The target is a helicase-associated domain-containing protein from Prevotellaceae.

Target sequence: MTQDERWMTKYNEVVEFIESNHRNPSKHRIEEHDMLNWLKANRKRMNAGELKPERVELFNRLLAMCEQHKHINQWK

Starting nanobody, numbered sequentially along the chain: QVQLVETGGGLVQAGGSLRLSCAASGRTSSLVNMAWFRQAPGTEREFVALIQFLGGTKYADSVKGRFVISRDNDKNMAYLQMNSLKSEDTAIYYCGASITLSVRRALRAEFKDYWGQGTQVTVSS

Structure prediction before any mutation:
């Protein structure tokens, strides 16, 4: 399995979680911490300009999904 | 807007091979998942194969081990290498795509935002 395939596997896991549960992963649920840590690591790399360009595009799409569900999970 | 154009269909004898191509144009950066579906007369479109932007694949059970999906992101192309063809593979093959990130939804025809016109594959005995 290539590094890109490993990255896509985790990406798909996070997308599937959000789609199935209609919410973002929670810091209050230990089984969800791996997904949160993966999201934090990728955001940190992206902010530092260290995330591959192809991954930046996909990750921005995922962050937009997270933002949409942040609004749904929060009140106004 | 995204346009999808299939090529490479034709007549081939059972046991033979054929390679389909799907050229994507327009705002292709929104396409994480690209897929092949097929439709025989009197049936619904059925899933054949899916490929993600960075290389993940899924196949229908009926084609596993015989068909190989691949992708060239620089050319915005997806390919379906069809080997060991059988008469039941005869169908119109469609390239489909959606803006959804969900693999599960991308496996279903009703969640496609874009379809090509289709290319006929006919497998003779």
């Amino acid at each position: 399995m290539t590094q890109d395939e490993r990255w896509m596997t985790k990406y798909n896991e996070v997308v599937e979680f959000i789609e199935s549960n209609h919410r973002n992963p929670s810091k209050h649920r230990i089984e969800e911490h791996d997904m949160l840590n993966w999201l934090k690591a990728n955001r940190k790399r992206m902010n530092a300009g260290e995330l591959k360009p192809e991954r930046v595009e996909l990750f921005n799409r995922l962050l937009a999904m997270c933002e949409q569900h942040k609004h749904i999970n929060q009140w106004k | 807007q995204v346009q999808l154009v299939e090529t490479g269909g034709g007549l081939v004898q059972a046991g033979g091979s054929l390679r389909l191509s799907c050229a994507a144009s327009g705002r292709t950066s929104s396409l994480v998942n690209m897929a092949w579906f097929r439709q025989a007369p009197g049936t619904e479109r059925e899933f054949v194969a899916l490929i993600q932007f960075l290389g993940g694949t899924k196949y229908a059970d009926s084609v596993k081990g015989r068909f190989v999906i691949s992708r060239d992101n620089d050319k915005n192309m997806a390919y379906l290498q069809m080997n060991s063809l059988k008469s039941e593979d005869t169908a119109i093959y469609y390239c489909g795509a959606s803006i959804t990130l969900s693999v599960r939804r991308a496996l279903r025809a009703e969640f496609k935002d874009y379809w090509g016109q289709g290319t006929q594959v006919t497998v003779s005995s």

All structures and outcomes here come from computation, and none has been measured.

## Candidate 1

In the binder's CDR3, Ser102 rests against target Glu19 and Val103 grazes target Asn12. How does p.Ser102Asn + p.Val103Ser fare?

Prediction: The effect is negative. No reliable pose emerges, so contacts cannot explain the result, and the starting design remains the parent.

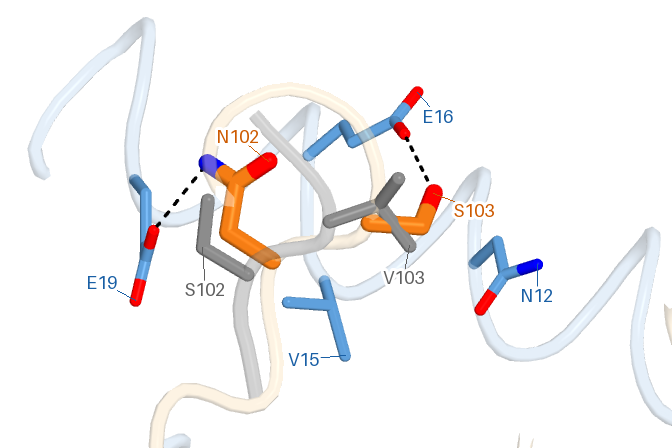
p.Ser102Asn + p.Val103Ser near target Asn12, Glu16 and Glu19, with old side chains gray, new ones orange and target residues blue. The close-ups each come from a single predicted structure, whose polar contacts are dashed; a bond that most other predictions lack is treated as absent in the text.

## Candidate 2

Val32 in CDR1 lies against target Leu58, while Gly56 in CDR2 has no lasting contact. What comes of p.Val32Ile + p.Gly56Val?

Prediction: This is a far better predicted binder and becomes the parent. Ile32 reaches target Arg61 as well as Leu58, and Val56 meets target Glu5 and Met8. In CDR3, Ser102 gains a hydrogen bond to target Glu19 and Val103 settles against target Asn12. The added hydrocarbon probably fills gaps along the target's helices, though the swaps share the credit.

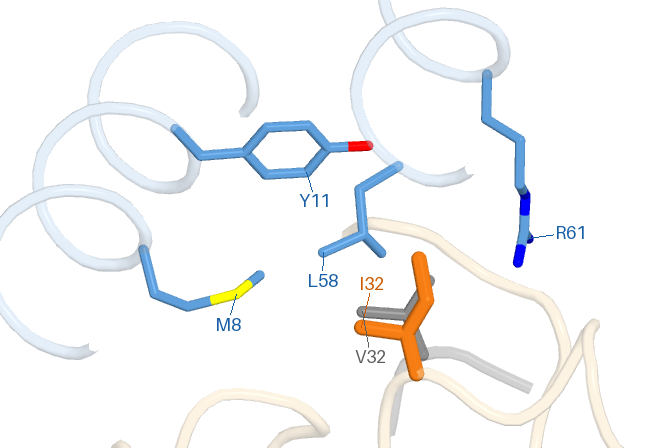
p.Val32Ile with target Met8, Tyr11, Leu58 and Arg61.

## Candidate 3

The binder's Leu54 sits among target Asp4, Trp7, Met8 and Leu58, and its Leu101 touches target Val15, Arg61 and Met65. What does p.Leu54Val + p.Leu101Tyr do?

Prediction: It is computed to be highly unfavorable, with no dependable placement. Valine may be too short for the first site, or tyrosine too bulky for the second.

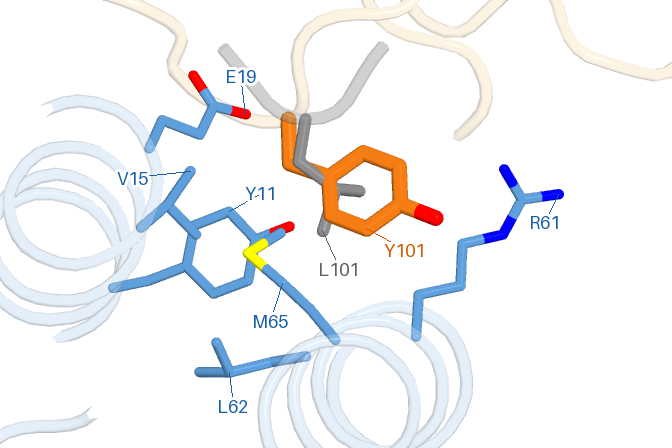
p.Leu101Tyr with target Val15, Arg61 and Met65.

## Candidate 4

Phe53 in CDR2 leans on target Glu54, and Arg105 in CDR3 only brushes target Glu19. Does p.Phe53Asp + p.Arg105Ser help or hurt?

Prediction: The candidate badly underperforms in silico and finds no convincing pose. Charge is a plausible cause, since the swaps put an acid near one target glutamate and remove a base near another.

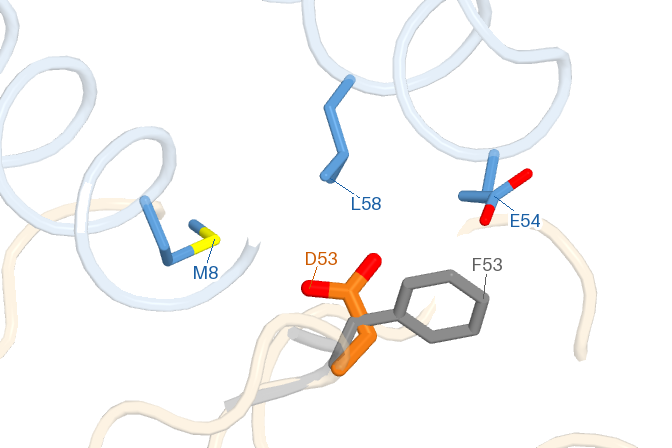
p.Phe53Asp, laid onto the parent's pose, with target Met8, Glu54 and Leu58.

## Candidate 5

The binder's Arg104 forms a salt bridge with target Glu16, while Arg105 hardly reaches target Glu19. What follows from p.Arg104Leu + p.Arg105Lys?

Prediction: The pair is predicted to boost binding and is carried forward. Lys105 makes a salt bridge with Glu19. Leu104 lies against Glu16, and both its backbone and that of Val103 hydrogen-bond to this glutamate. Ser102 moves its hydrogen bond from Glu19 to Glu16 while resting on Glu19. A more closely seated loop seems to outweigh the lost salt bridge.

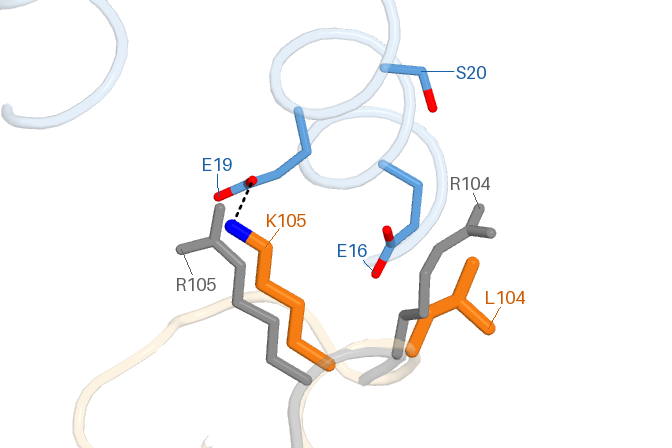
p.Arg104Leu + p.Arg105Lys with target Glu16, Glu19 and Ser20.

## Candidate 6

Leu101 contacts target Val15, Arg61 and Met65. Val103 touches target Asn12 and bonds to target Glu16 through its backbone. How does the parent take p.Leu101Val + p.Val103Ser?

Prediction: The effect is strongly negative, and the binder's position becomes uncertain. Both swaps remove hydrocarbon from CDR3, which may leave too little to hold it against the target.

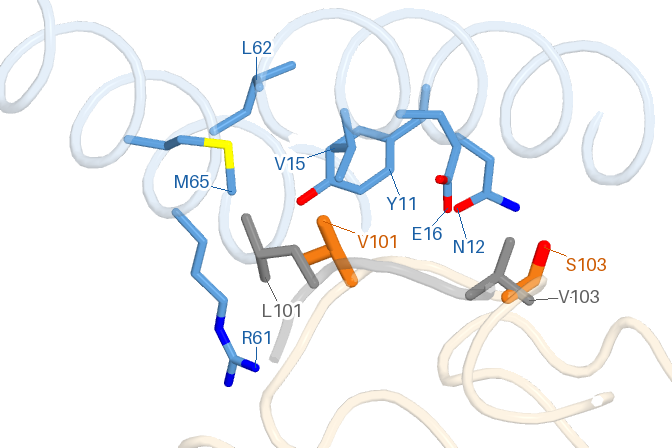
p.Leu101Val + p.Val103Ser with target Asn12, Val15, Glu16, Arg61 and Met65.

## Candidate 7

The binder's Ile32 spans target Leu58 and Arg61, and its Val56 touches target Glu5 and Met8. What happens with p.Ile32Val + p.Val56Glu?

Prediction: A much poorer predicted binder results. Val32 keeps only Leu58, and Val103 leaves target Asn12. Glu56 still touches Met8 but brings its negative charge close to Glu5. Repulsion and thinner packing probably both contribute.

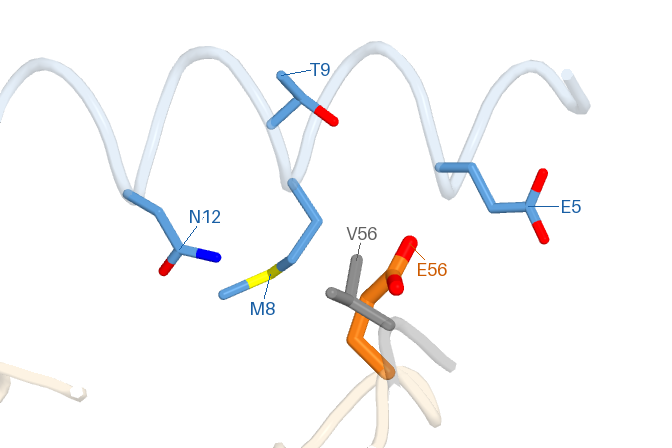
p.Val56Glu with target Glu5, Met8, Thr9 and Asn12.

## Candidate 8

The binder's Leu54 nestles among target Asp4, Trp7, Met8, Glu54 and Leu58. Ser102 hydrogen-bonds to target Glu16 and rests on Glu19. Where does p.Leu54Ile + p.Ser102Thr lead?

Prediction: It is expected to diminish binding sharply, and no trustworthy pose is found. Both new side chains branch right beside the backbone, so either may fit poorly despite its familiar chemistry.

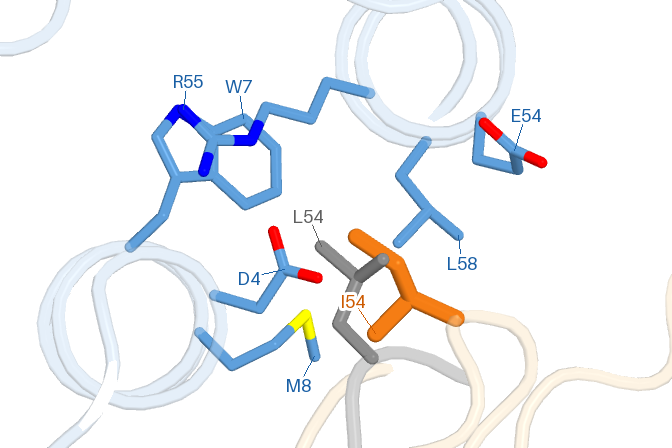
p.Leu54Ile with target Asp4, Trp7, Met8, Glu54 and Leu58.

## Candidate 9

Ile32 still touches target Leu58 and Arg61, and Leu54 occupies the site around target Trp7, Met8 and Leu58. What is the effect of p.Ile32Val + p.Leu54Met?

Prediction: The candidate underperforms in silico. Met54 picks up target Arg55 but loses Trp7, and Val32 loses Arg61. Further away, Leu101 parts from target Met65 and Val103 from target Asn12. Either swap could be loosening the fit across the interface.

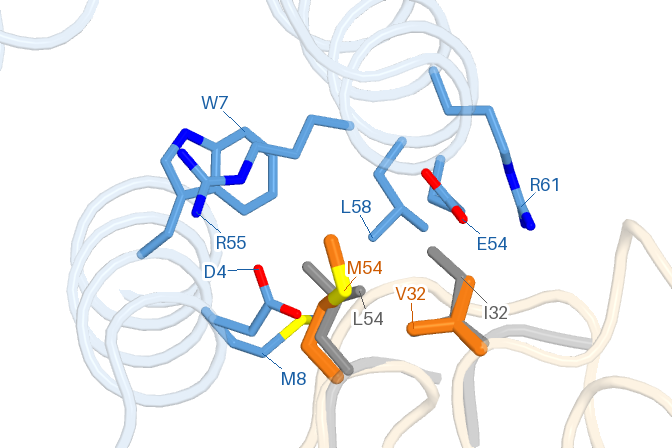
p.Ile32Val + p.Leu54Met with target Trp7, Met8, Arg55, Leu58 and Arg61.

## Candidate 10

In CDR1, Ser29 skims target Glu57 and Arg61, and Leu31 just reaches Arg61. What does p.Ser29Ile + p.Leu31Trp bring?

Prediction: The computed effect is very unfavorable, with no credible pose. The larger side chains might crowd this edge or reshape the loop, but there are no modelled contacts to confirm either idea.

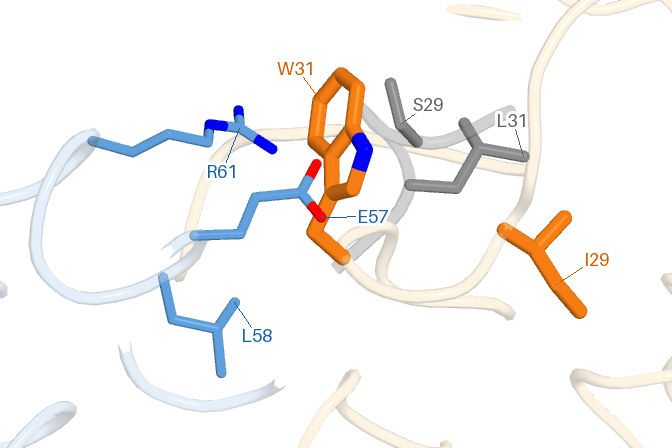
p.Ser29Ile + p.Leu31Trp, laid onto the parent's pose, with target Glu57, Leu58 and Arg61.

## Candidate 11

Ser29 has only glancing contact with target Glu57 and Arg61. Leu104 lies against target Glu16 and bonds to it through the backbone. How does p.Ser29Tyr + p.Leu104Thr compare?

Prediction: This is a far poorer predicted binder. Tyr29 does settle on Glu57, and Thr104 keeps the backbone bond while trading its packing for another hydrogen bond to Glu16. Val103 loses target Asn12. Lost nonpolar contact may matter, but these changes do not clearly explain so large a drop.

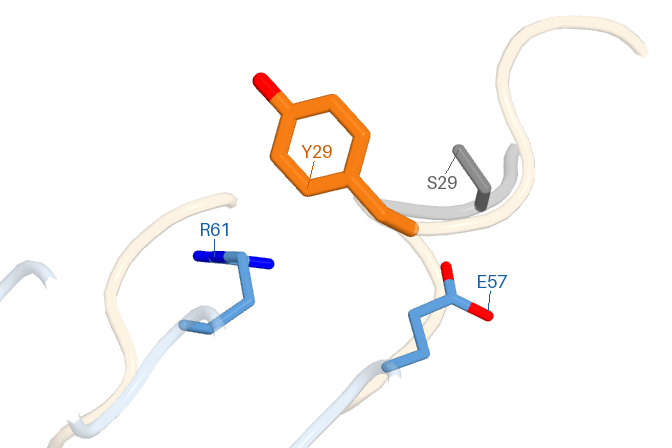
p.Ser29Tyr with target Glu57 and Arg61.

## Candidate 12

The binder's Phe53 rests on target Glu54, while Lys112 in CDR3 has no regular partner on the target. What results from p.Phe53Ile + p.Lys112Gln?

Prediction: The candidate outperforms the parent in silico and replaces it. Ile53 lies against target Leu58, and Val103 adds packing on target Glu16. A leucine is probably a better neighbor than a glutamate for a hydrophobic side chain. Gln112 makes no steady contact, although an indirect contribution remains possible.

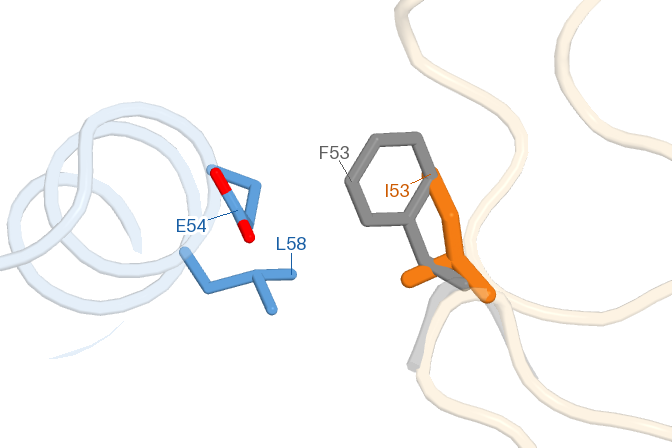
p.Phe53Ile with target Glu54 and Leu58.

## Candidate 13

Ser30 in CDR1 hydrogen-bonds to target Arg61 through its backbone, and Thr57 in CDR2 has no consistent target contact. How does p.Ser30Gly + p.Thr57Ala turn out?

Prediction: The effect is about neutral, so the parent stays. Gly30 keeps the bond and Ala57 remains uninvolved. Neither original side chain appears to be needed.

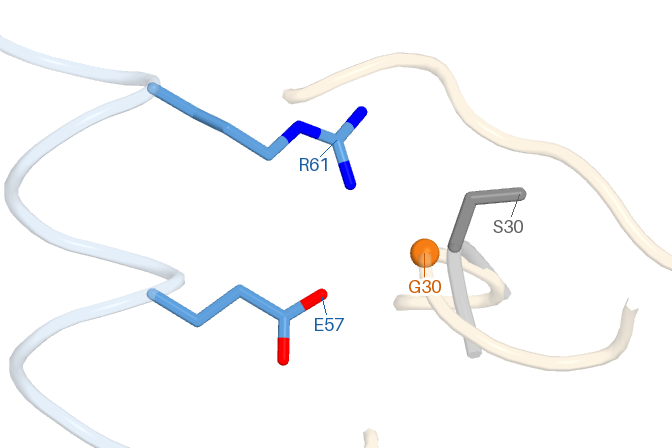
p.Ser30Gly with target Glu57 and Arg61.

## Candidate 14

Ser30 holds target Arg61 by its backbone. Val103 touches target Asn12 and Glu16, with a backbone bond to the latter. What about p.Ser30Gly + p.Val103Leu?

Prediction: Computed binding is essentially unchanged, and the parent is kept. Gly30 retains its bond, but Leu103 touches only Asn12. Ser102 loses its contacts with target Glu16 and Glu19, and Leu104 its backbone bond to Glu16. The contacts do not explain why this costs so little, but those particular bonds seem dispensable.

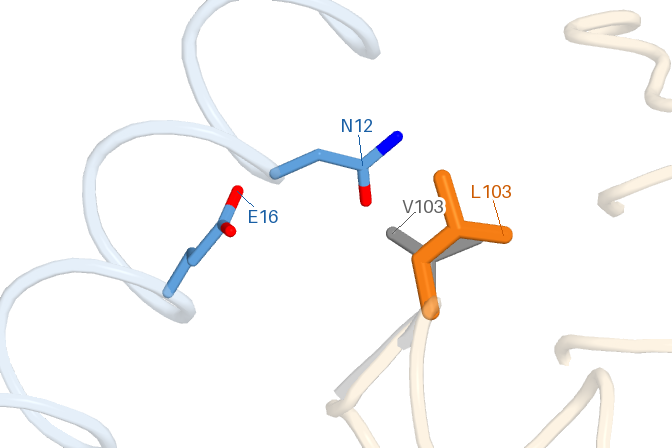
p.Val103Leu with target Asn12 and Glu16.

## Candidate 15

Ser30 makes its backbone bond to target Arg61, and Leu54 contacts target Asp4, Trp7, Met8 and Leu58. What does p.Ser30Gly + p.Leu54Ile yield?

Prediction: The effect is severely negative, leaving no reliable pose. Since Gly30 is tolerated in the previous two candidates, Ile54 is the likely cause. Isoleucine and leucine are isomers, so this site appears to select for shape as well as hydrophobicity.

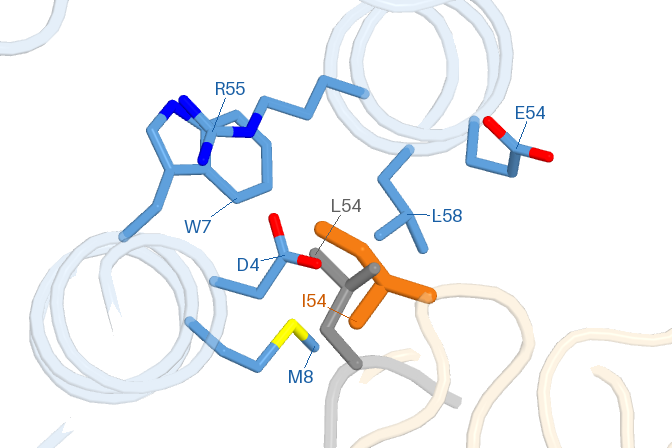
p.Leu54Ile with target Asp4, Trp7, Met8 and Leu58.

## Candidate 16

The binder's Ser30 bonds to target Arg61 through the backbone, and its Ile53 lies against target Leu58. Is p.Ser30Asn + p.Ile53Gly a gain or a loss?

Prediction: It is predicted to diminish binding greatly. Asn30 preserves the bond, but Gly53 has no lasting contact, and Leu104 loses its backbone bond to target Glu16. Uncovering Leu58 and making CDR2 more flexible is the likelier cause, though Asn30 is not tested alone.

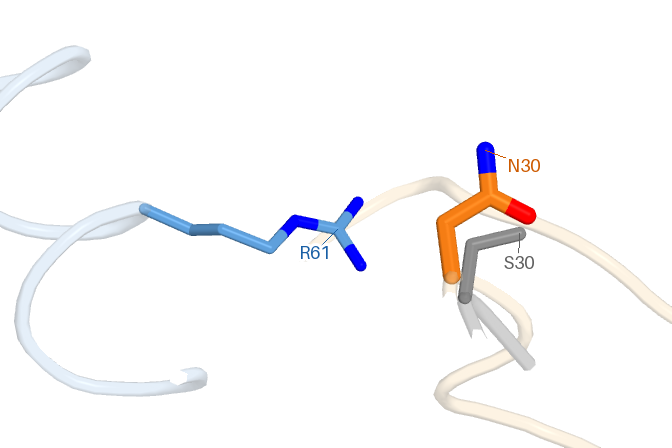
p.Ser30Asn with target Arg61.

## Candidate 17

Leu54 sits among target Asp4, Trp7, Met8 and Leu58, and Leu101 touches target Val15, Arg61 and Met65. What comes of p.Leu54Glu + p.Leu101Thr?

Prediction: The pair is computed to be strongly unfavorable. The binder's new glutamate loses Trp7 and Leu58 and lies near the like charges of target Asp4 and Glu54. Thr101 touches target Tyr11 and Arg61 but loses Val15 and Met65. Ser102 gains a hydrogen bond to target Glu19, yet Ser30 and Ile32 release Arg61, and Ile53 leaves Leu58. Polar groups probably suit neither hydrophobic site.

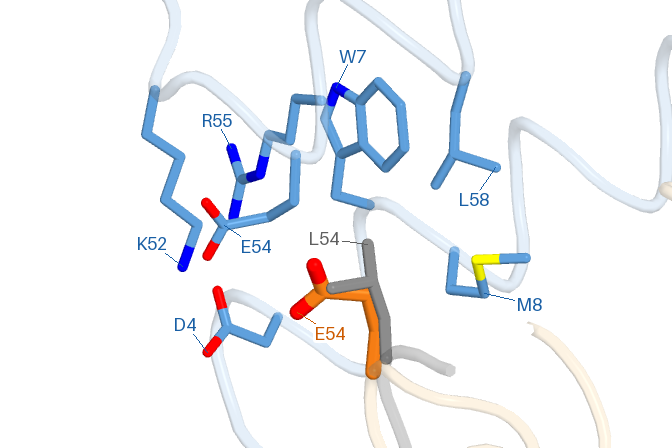
p.Leu54Glu with target Asp4, Trp7, Met8, Glu54 and Leu58.

## What the target wants

The best design is candidate 12, a far better predicted binder than the start, with a confidently modelled interface. It carries p.Val32Ile + p.Phe53Ile + p.Gly56Val + p.Arg104Leu + p.Arg105Lys + p.Lys112Gln.

Final sequence: QVQLVETGGGLVQAGGSLRLSCAASGRTSSLINMAWFRQAPGTEREFVALIQILGVTKYADSVKGRFVISRDNDKNMAYLQMNSLKSEDTAIYYCGASITLSVLKALRAEFQDYWGQGTQVTVSS

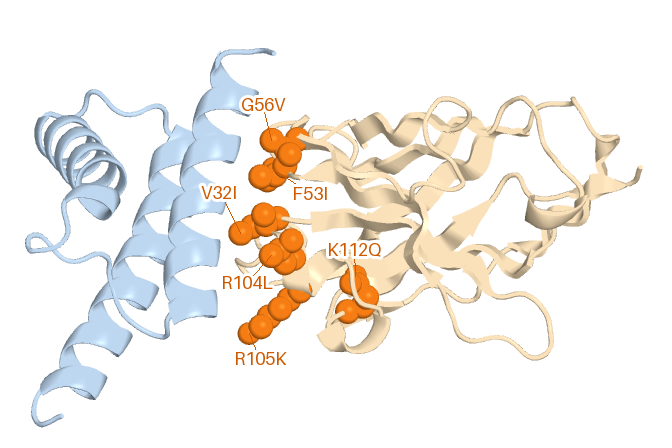
The final complex, with the target pale blue, the binder pale orange and side chains that differ from the start as orange spheres.

The predictions favor two leucine anchors on the binder: Leu54 against target Trp7, Met8 and Leu58, and Leu101 against target Val15, Arg61 and Met65. Every candidate replacing either fares worse, though always alongside another swap. Around them, aliphatic side chains are favored, with Ile32 and Ile53 covering target Leu58 and Val56 on target Glu5 and Met8.

The preferred design also keeps backbone bonds from binder positions 30 and 99 to target Arg61, and a hydrogen bond from Gln52 to target Asn12. Along target Asn12, Glu16 and Glu19, the predictions favor a small Ser102, valine or leucine at 103, and Leu104 paired with a positively charged Lys105.

They argue against acids at binder positions 53, 54 and 56, which face acidic target residues, and against glycine at 53, serine at 103 or added bulk at 29 and 31.